Engineer: The target is the damage-inducible protein DinB from Candidatus Thorarchaeota: MMSCIEMLFDHNLACREPLLQALEQMSRDRLLDDLGVGKGSIRNILAHLVNTERYWISVLDESEPEYIEPASLNDVQSIRTIWSKIHEKTRDFIANLNDVKLHHVKSVSWGNQTVSFTVAKALLHMINHETHHRGLLAGLMRLEGIEPPDFNML

The starting minibinder is: MPSFFTPEQRASAREFVRAALELLRSDGGSLDSEEGEQFVAAALPLAFMLDDDDDDADELFRLYDEARRR

Co-folded model of the target and the binder:
């Protein structure tokens, strides 16, 4: 289980710099422009990815979450910088995991309802979420006349 | 089962997240009360578990961050 999660996380990580380099072909105005899909702009989709990763790691390591305001991320370099910083926290958390810790259970209760999930399920949710939005970004890049990188694992 | 939720639980979670958003919007939200803290403590992870095309997770996270900095 642990090796599969690490492989999927490492693939997501390997996709980030090629994605950001391709997005450097965009003017700042186009990066921020409301495209009418997803989170409004490409910047907002990237900010959502950063905030979602930071949030889930804070749930799993029981630290205080910190929101990163999308308006503070106005070029590719600022996104690269904050995402690299968030990645360091994620890497440190994953480096201390093992198969036993992956089976640890978290629960959320509201009203008379309870849902439970493993650490593994939350990590897979976070990993798959980035893949989903990377697919959206690839589509938006093509519409902007930019060829997206090859994101295939093989 | 790939989802966190049954269909009934998903609907209930969406209503709970919407109610938490209303709380935080209406009076600047209060994390000073035990009820308010418990409400947001459950709503925020539910919003990120639901995390579909709605902006509710991002908006709730933004409002939570604003409220706790007061």
């Amino acid at each position: 289980m642990m090796s599969c999660i690490e492989m999927l996380f490492d693939h997501n990580l390997a996709c980030r710099e090629p994605l950001l380099q391709a997005l450097e072909q965009m003017s700042r105005d186009r990066l921020l422009d409301d495209l009418g899909v997803g989170k409004g702009s490409i910047r907002n989709i990237l900010a959502h990815l950063v905030n979602t990763e930071r949030y889930w790691i804070s749930v799993l390591d029981e630290s205080e979450p910190e929101y990163i305001e999308p308006a503070s991320l106005n070029d590719v370099q600022s996104i690269r910088t904050i995402w690299s910083k968030i990645h360091e926290k994620t890497r440190d958390f994953i480096a201390n995991l093992n198969d036993v810790k992956l089976h640890h259970v978290k629960s959320v209760s509201w009203g008379n309802q309870t849902v439970s999930f493993t650490v593994a399920k939350a990590l897979l949710h976070m990993i798959n979420h980035e893949t989903h939005h990377r697919g959206l970004l690839a589509g938006l890049m093509r519409l902007e006349g930019i060829e997206p990188p090859d994101f295939n694992m093989l | 089962m790939p989802s966190f939720f049954t269909p009934e639980q998903r609907a209930s979670a969406r209503e709970f997240v919407r109610a938490a958003l209303e709380l935080l919007r209406s009076d600047g939200g209060s994390l000073d009360s035990e009820e308010g803290e418990q409400f947001v403590a459950a709503a925020l992870p539910l919003a990120f578990m639901l995390d579909d095309d709605d902006d509710d997770a991002d908006e709730l996270f933004r409002l939570y961050d604003e409220a706790r900095r007061r």

Analyst: All structures and binding changes here are computed predictions, not laboratory measurements.

Engineer: The first trial is D65T, in the binder's fourth helix, where Asp65 rests against target Tyr67. Does it make the predicted association less stable?

Analyst: No, predicted stability is about the same. Thr65 keeps that contact, adds one with target Glu66 and hydrogen-bonds to the backbone of Tyr67, all without evident benefit. The starting design remains the incumbent.

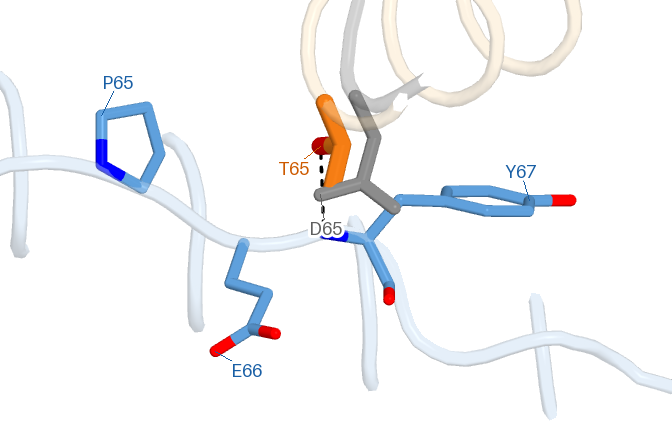
D65T beside target Pro65, Glu66 and Tyr67, with the old side chain gray, the new one orange and target residues blue. The close-ups each come from a single predicted structure, whose polar contacts are dashed; the discussion ignores those that don't recur across predictions.

Engineer: What's the binding outcome of F4D+A13Q+F16L? Phe4, in the binder's opening loop, lies against target Phe117, Lys121 and His125. Ala13 and Phe16, in its first helix, touch target Trp110.

Analyst: A large predicted reduction. Asp4 finds no steady partner, Gln13 only grazes target Val115, and Leu16 stays on Trp110. Binder Phe5 and Gln9 stop packing against Trp110. Polar replacements probably suit this largely hydrophobic surface poorly, though their individual effects can't be separated.

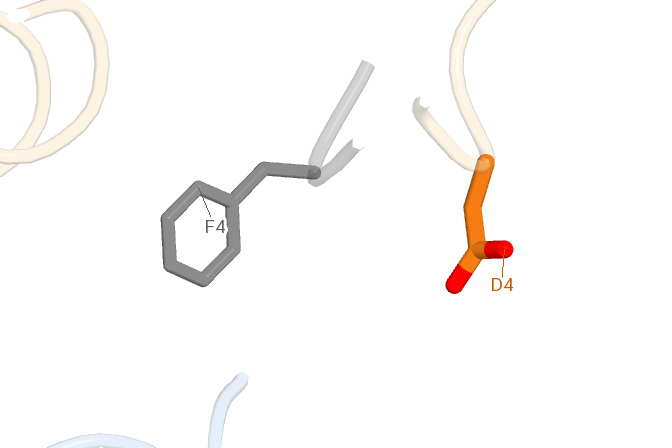
F4D, with the old binder laid onto the new pose and no target residue close enough to be drawn.

Engineer: In the same loop, Pro2 hydrogen-bonds through its backbone to target Lys121. True or false: with P2G, the binder no longer binds as well as the incumbent.

Analyst: False; it is predicted to bind just as well. Gly2 keeps the bond, which presumably has no need of the proline ring. The incumbent stays.

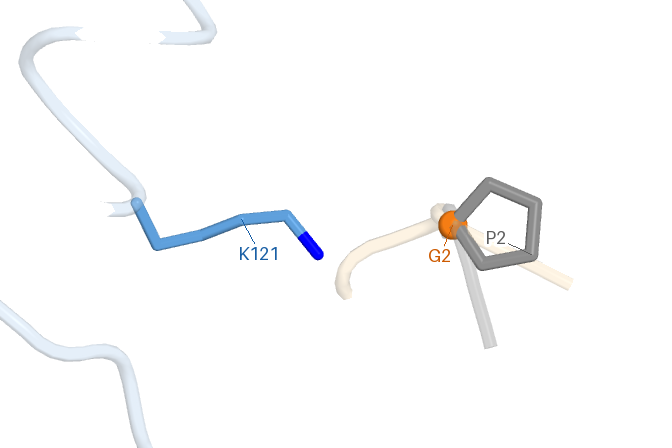
P2G beside target Lys121.

Engineer: Binder Glu66, in the fourth helix, has no steady target contact. True or false: the E66R variant would outperform the incumbent.

Analyst: False, the two are predicted to tie. Arg66 forms a salt bridge with target Glu69, but exposed charge pairs often gain little over contact with water, which may apply here. It isn't kept.

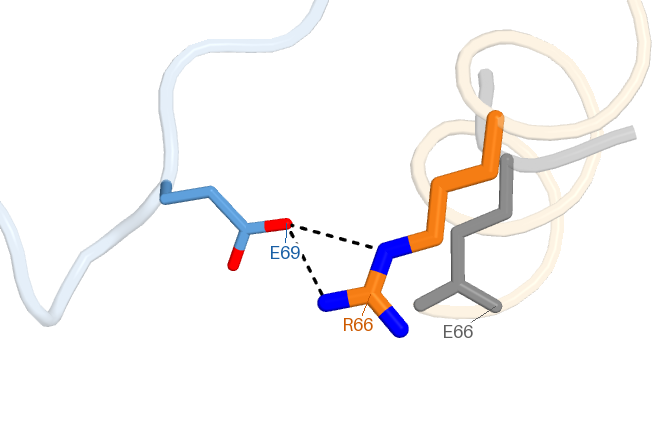
E66R beside target Glu69.

Engineer: Binder Ala41, in the third helix, has no steady partner, while Phe61, in the fourth, touches target Asn51, Tyr55, Pro65, Glu66 and Tyr67. Is binding better after A41R+F61L, or not?

Analyst: Better, yes, by prediction, and this becomes the incumbent. Arg41 forms a salt bridge with target Glu64, Leu61 retains only Tyr67, and binder Tyr64 settles against target Pro65. The new charge pair may help, or the smaller leucine may let the helix sit more comfortably; either replacement could be responsible.

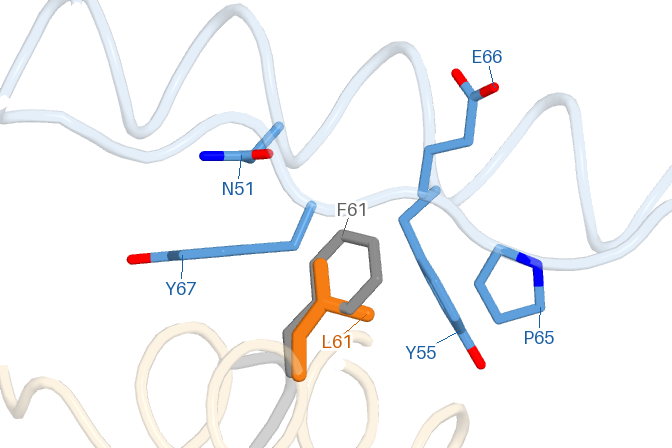
F61L beside target Asn51, Tyr55, Pro65, Glu66 and Tyr67.

Engineer: Next is Q9D+A13V+R41K. In the binder's first helix, Gln9 touches target Trp110 and hydrogen-bonds to Gln113 and the Thr114 backbone. Ala13 also touches Trp110, and Arg41 pairs with target Glu64. Does the association become less stable?

Analyst: Yes, it is predicted to become less stable. Asp9 only brushes Trp110 and Gln113, Val13 stays on Trp110, and Lys41 loses the salt bridge. Binder Phe4 also leaves target Phe117. Shorter reach at positions 9 and 41, or crowding at 13, could contribute.

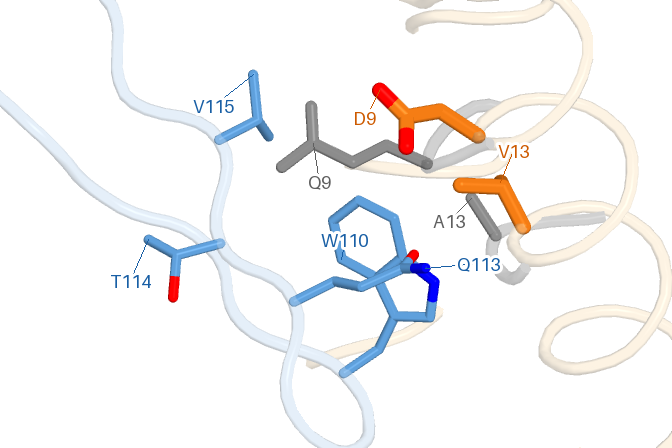
Q9D and A13V beside target Trp110, Gln113, Thr114 and Val115.

Engineer: What's the binding outcome of F16A+E66R? Binder Phe16 leans on target Trp110, and binder Glu66 has no steady partner.

Analyst: No meaningful predicted shift, so neither is kept. Ala16 still touches Trp110, and Arg66 again pairs with target Glu69. The ring at position 16 seems dispensable, which suggests that F16L was not the main cause of the earlier large drop.

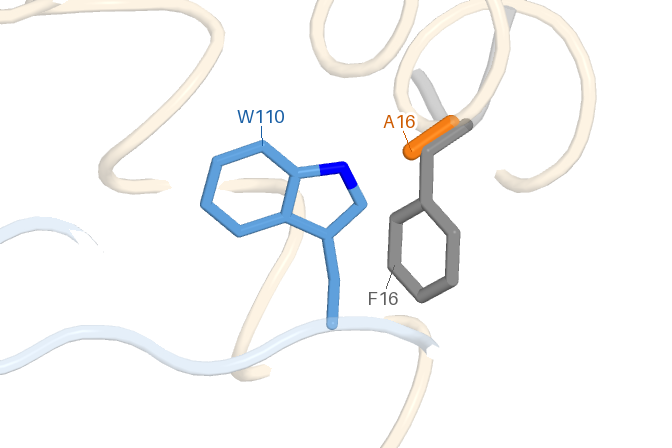
F16A beside target Trp110.

Engineer: Now P2G+G28P+D65T. Binder Pro2 has its backbone bond to target Lys121, Gly28 in the second helix has no steady contact, and Asp65 touches target Tyr67. True or false: the binder no longer binds as well as the incumbent.

Analyst: False; it is predicted to bind better, and all three replacements carry forward. Gly2 keeps the bond, Pro28 stays off the target, and Thr65 touches target Glu66 and Tyr67. Binder Leu61 picks up target Tyr55. These contacts don't clearly explain the gain. Proline might stiffen the binder, but G28P has no trial of its own, and the other two were neutral on a different background.

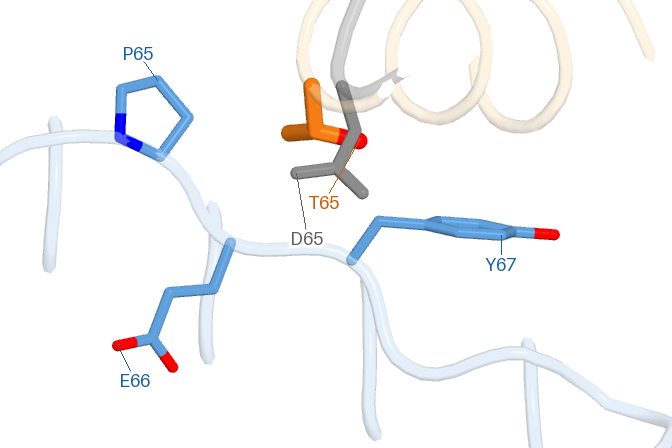
D65T beside target Pro65, Glu66 and Tyr67.

Engineer: In the binder's fourth helix, Asp58 forms a salt bridge with target Lys39 and a hydrogen bond with His48, while Thr65 touches target Glu66 and Tyr67. True or false: D58L+T65L would outperform the incumbent.

Analyst: False, a tie is predicted, and the incumbent stays. Leu58 trades those polar bonds for packing against target Asn51 and Tyr67, and Leu65 adds target Pro65. Binder Asp51 takes up a hydrogen bond to His48, while Arg41 loses its salt bridge. The gains and losses may cancel.

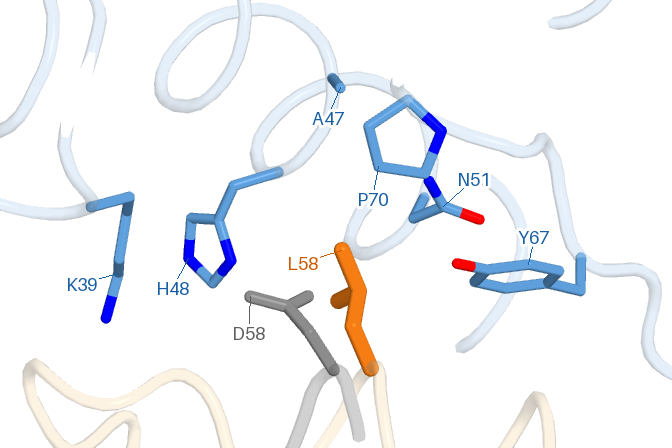
D58L with nearby target residues including Lys39, His48, Asn51 and Tyr67.

Engineer: Near the binder's end, Arg68 forms a salt bridge with target Glu64. Is binding better after R68E, or not?

Analyst: Not better; the prediction is unchanged. Glu68 has no steady target contact, so that bridge apparently contributes little. The incumbent keeps arginine.

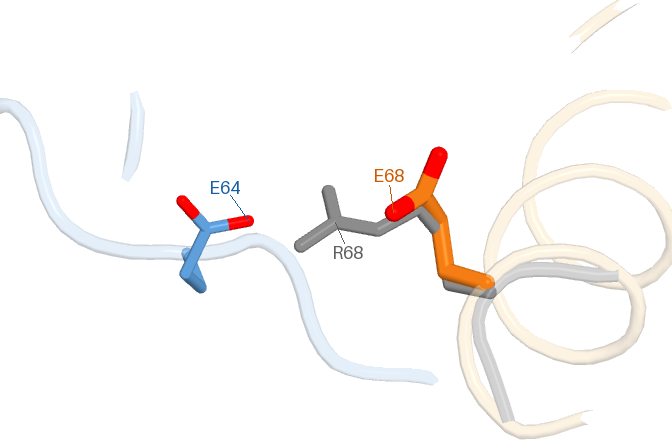
R68E beside target Glu64.

Engineer: Binder Phe4 lies against target Phe117, Lys121 and His125, and Leu61 against target Tyr55 and Tyr67. Does F4M+L61S make the association less stable?

Analyst: Yes, it is predicted to become much less stable. Met4 touches target Ser116 and Phe117 but misses Lys121 and His125, while Ser61 keeps only Tyr67. Binder Gly2 and Phe48 lose their backbone bonds to the target. Both trials that replace Phe4 fall sharply, suggesting that its flat ring anchors the loop, although losing leucine's hydrophobic bulk may matter too.

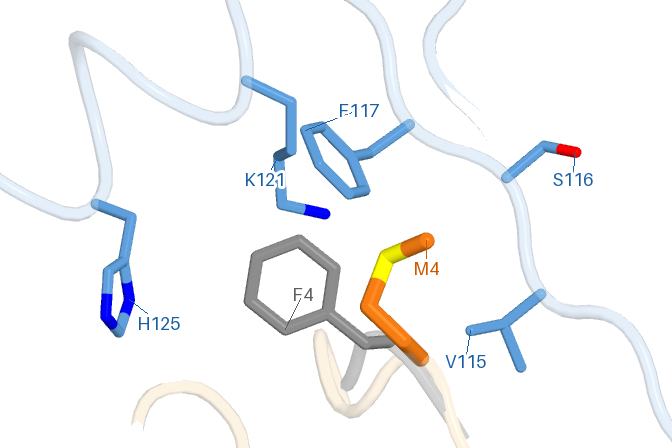
F4M beside target Val115, Ser116, Phe117, Lys121 and His125.

Engineer: What's the binding outcome of F5Y+L46Y? Phe5, in the binder's opening loop, touches target Trp110 and Val115. Leu46, in its third helix, touches target Val108 and Trp110.

Analyst: A predicted reduction. Tyr5 has no steady contact, and Tyr46 shifts to Val115. Binder Phe39 reaches Trp110, but Phe4 comes away from target Phe117 and His125. The extra bulk and hydroxyl groups probably fit poorly in this close hydrophobic packing, though either tyrosine could be the cause.

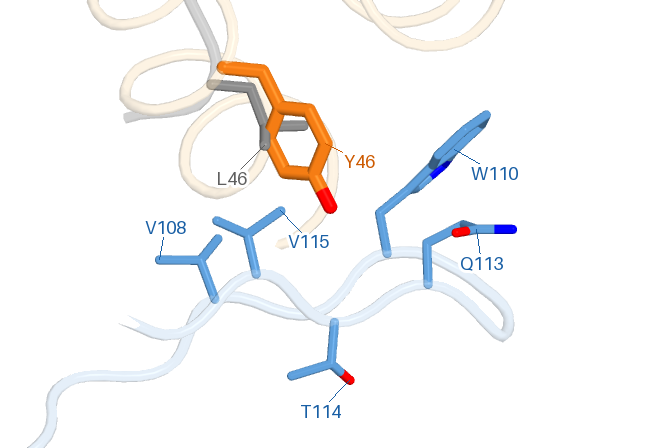
L46Y beside target Val108, Trp110, Gln113, Thr114 and Val115.

Engineer: Binder Ala13 sits against target Trp110, and Thr65 against target Glu66 and Tyr67. True or false: with A13W+T65Y, the binder no longer binds as well as the incumbent.

Analyst: True, it is predicted to bind far less well. Trp13 touches Trp110 and Val115, and Tyr65 keeps threonine's partners. However, binder Phe5 loses Trp110, Phe4 loses target Phe117, and Gly2 loses its backbone bond. I suspect the large tryptophan displaces the opening loop, but it isn't tried alone.

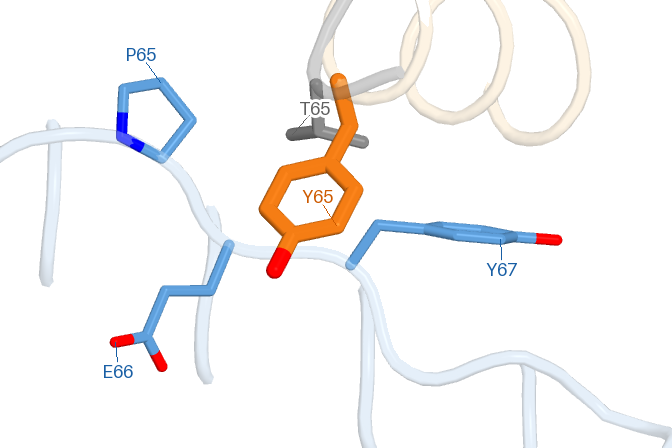
T65Y beside target Pro65, Glu66 and Tyr67.

Engineer: Binder Gln9 touches target Trp110 and hydrogen-bonds to Gln113 and the Thr114 backbone. True or false: the Q9E variant would outperform the incumbent.

Analyst: False, the two are expected to tie, so glutamine stays. Glu9 makes only glancing contacts with those residues and target Val115. The hydrogen bonds therefore seem optional, and their loss alone is unlikely to explain the drop in the trial containing Q9D.

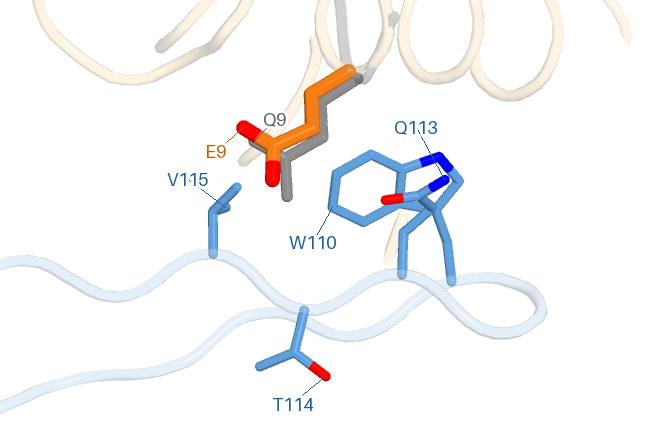
Q9E beside target Trp110, Gln113, Thr114 and Val115.

Engineer: Binder Arg41 pairs with target Glu64, Leu46 touches target Val108 and Trp110, and Asp55, in the loop after the third helix, pairs with target Lys39. Is binding better after R41D+L46F+D55S, or not?

Analyst: Not better; it is predicted to be far worse. Both salt bridges go, with Asp41 unpartnered and Ser55 only skimming Lys39. Phe46 touches Val108 and Val115 but leaves Trp110, as do binder Phe5 and Gln9. As with tyrosine, a ring at position 46 may upset the packing around Trp110, though the charge changes could share the blame.

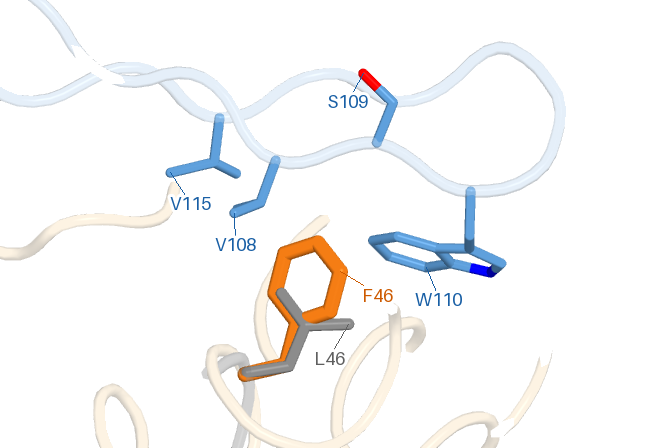
L46F beside target Val108, Ser109, Trp110 and Val115.

Engineer: Pro45, in the binder's third helix, touches target Val108. Does P45L make the association less stable?

Analyst: No, it is predicted to become more stable, and this is the new incumbent. Leu45 keeps Val108, reaches target Trp56, Val59 and Phe117, and hydrogen-bonds through its backbone to target Tyr55. Binder Met49 also gains Val108. Leucine probably fills a hydrophobic hollow that proline leaves partly empty, and it supplies the backbone NH that proline lacks. As the only replacement, it gets the credit.

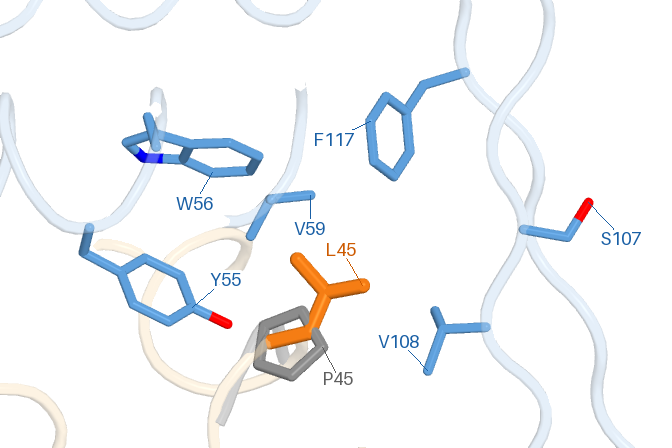
P45L beside target Tyr55, Trp56, Val59, Ser107, Val108 and Phe117.

Engineer: What's the binding outcome of D58E? Binder Asp58 pairs with target Lys39, and both touches and hydrogen-bonds to His48.

Analyst: No meaningful predicted shift, so aspartate stays. The longer Glu58 keeps His48 and reaches target Tyr67 but loses the salt bridge. As with leucine here, that bridge seems replaceable by other contacts.

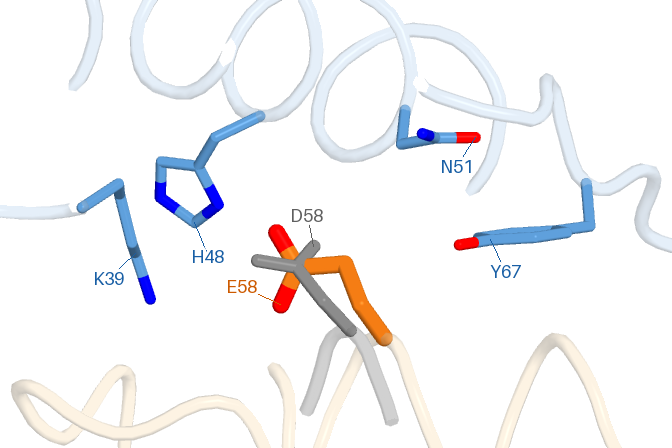
D58E beside target Lys39, His48, Asn51 and Tyr67.

Engineer: Which design is best overall?

Analyst: The incumbent, carrying P2G+G28P+A41R+P45L+F61L+D65T. It has a confidently modelled interface and is predicted to bind far better than the start. Its sequence is: MGSFFTPEQRASAREFVRAALELLRSDPGSLDSEEGEQFVRAALLLAFMLDDDDDDADELLRLYTEARRR

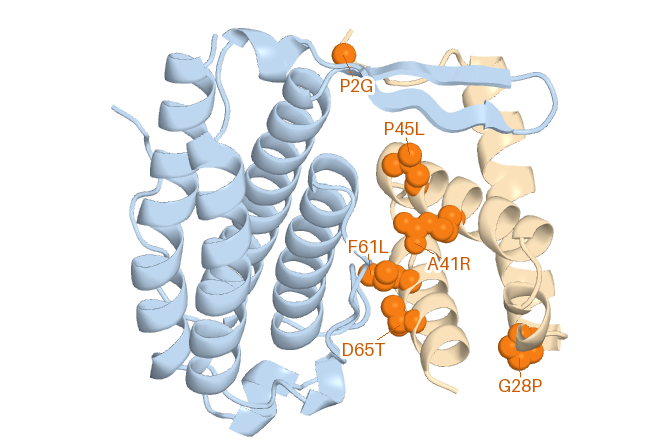
The final complex, with the target pale blue, the binder pale orange and side chains that differ from the start as orange spheres.

Engineer: What does this target want from a binder?

Analyst: The predictions chiefly favor well-fitted hydrophobic side chains. In the binder's third helix, Leu44, Leu45, Leu46, Phe48 and Met49 together cover target Tyr55, Trp56, Val59, Val108, Trp110, Val115 and Phe117. Leucine at 45 has the clearest support, while positions 44, 48 and 49 remain untested.

They also favor keeping binder Phe4 against target Phe117, Lys121 and His125, with Phe5 and a small Ala13 against Trp110. Arginine at 41, facing target Glu64, and leucine at 61, against Tyr67, are favored as a pair. Proline at 28 belongs to an improved combination, for reasons that remain unclear.

Binder positions 2, 16, 58, 65, 66 and 68 tolerate some change, as does 9 with glutamate, and single salt bridges at the edges make little predicted difference. The replacements to avoid are those that remove the ring at 4, add a hydroxyl at 5, enlarge 13 or put an aromatic at 46. Those warnings all come from combined replacements, but the largest predicted losses consistently coincide with disturbed packing around target Trp110 or between the binder's opening loop and the target.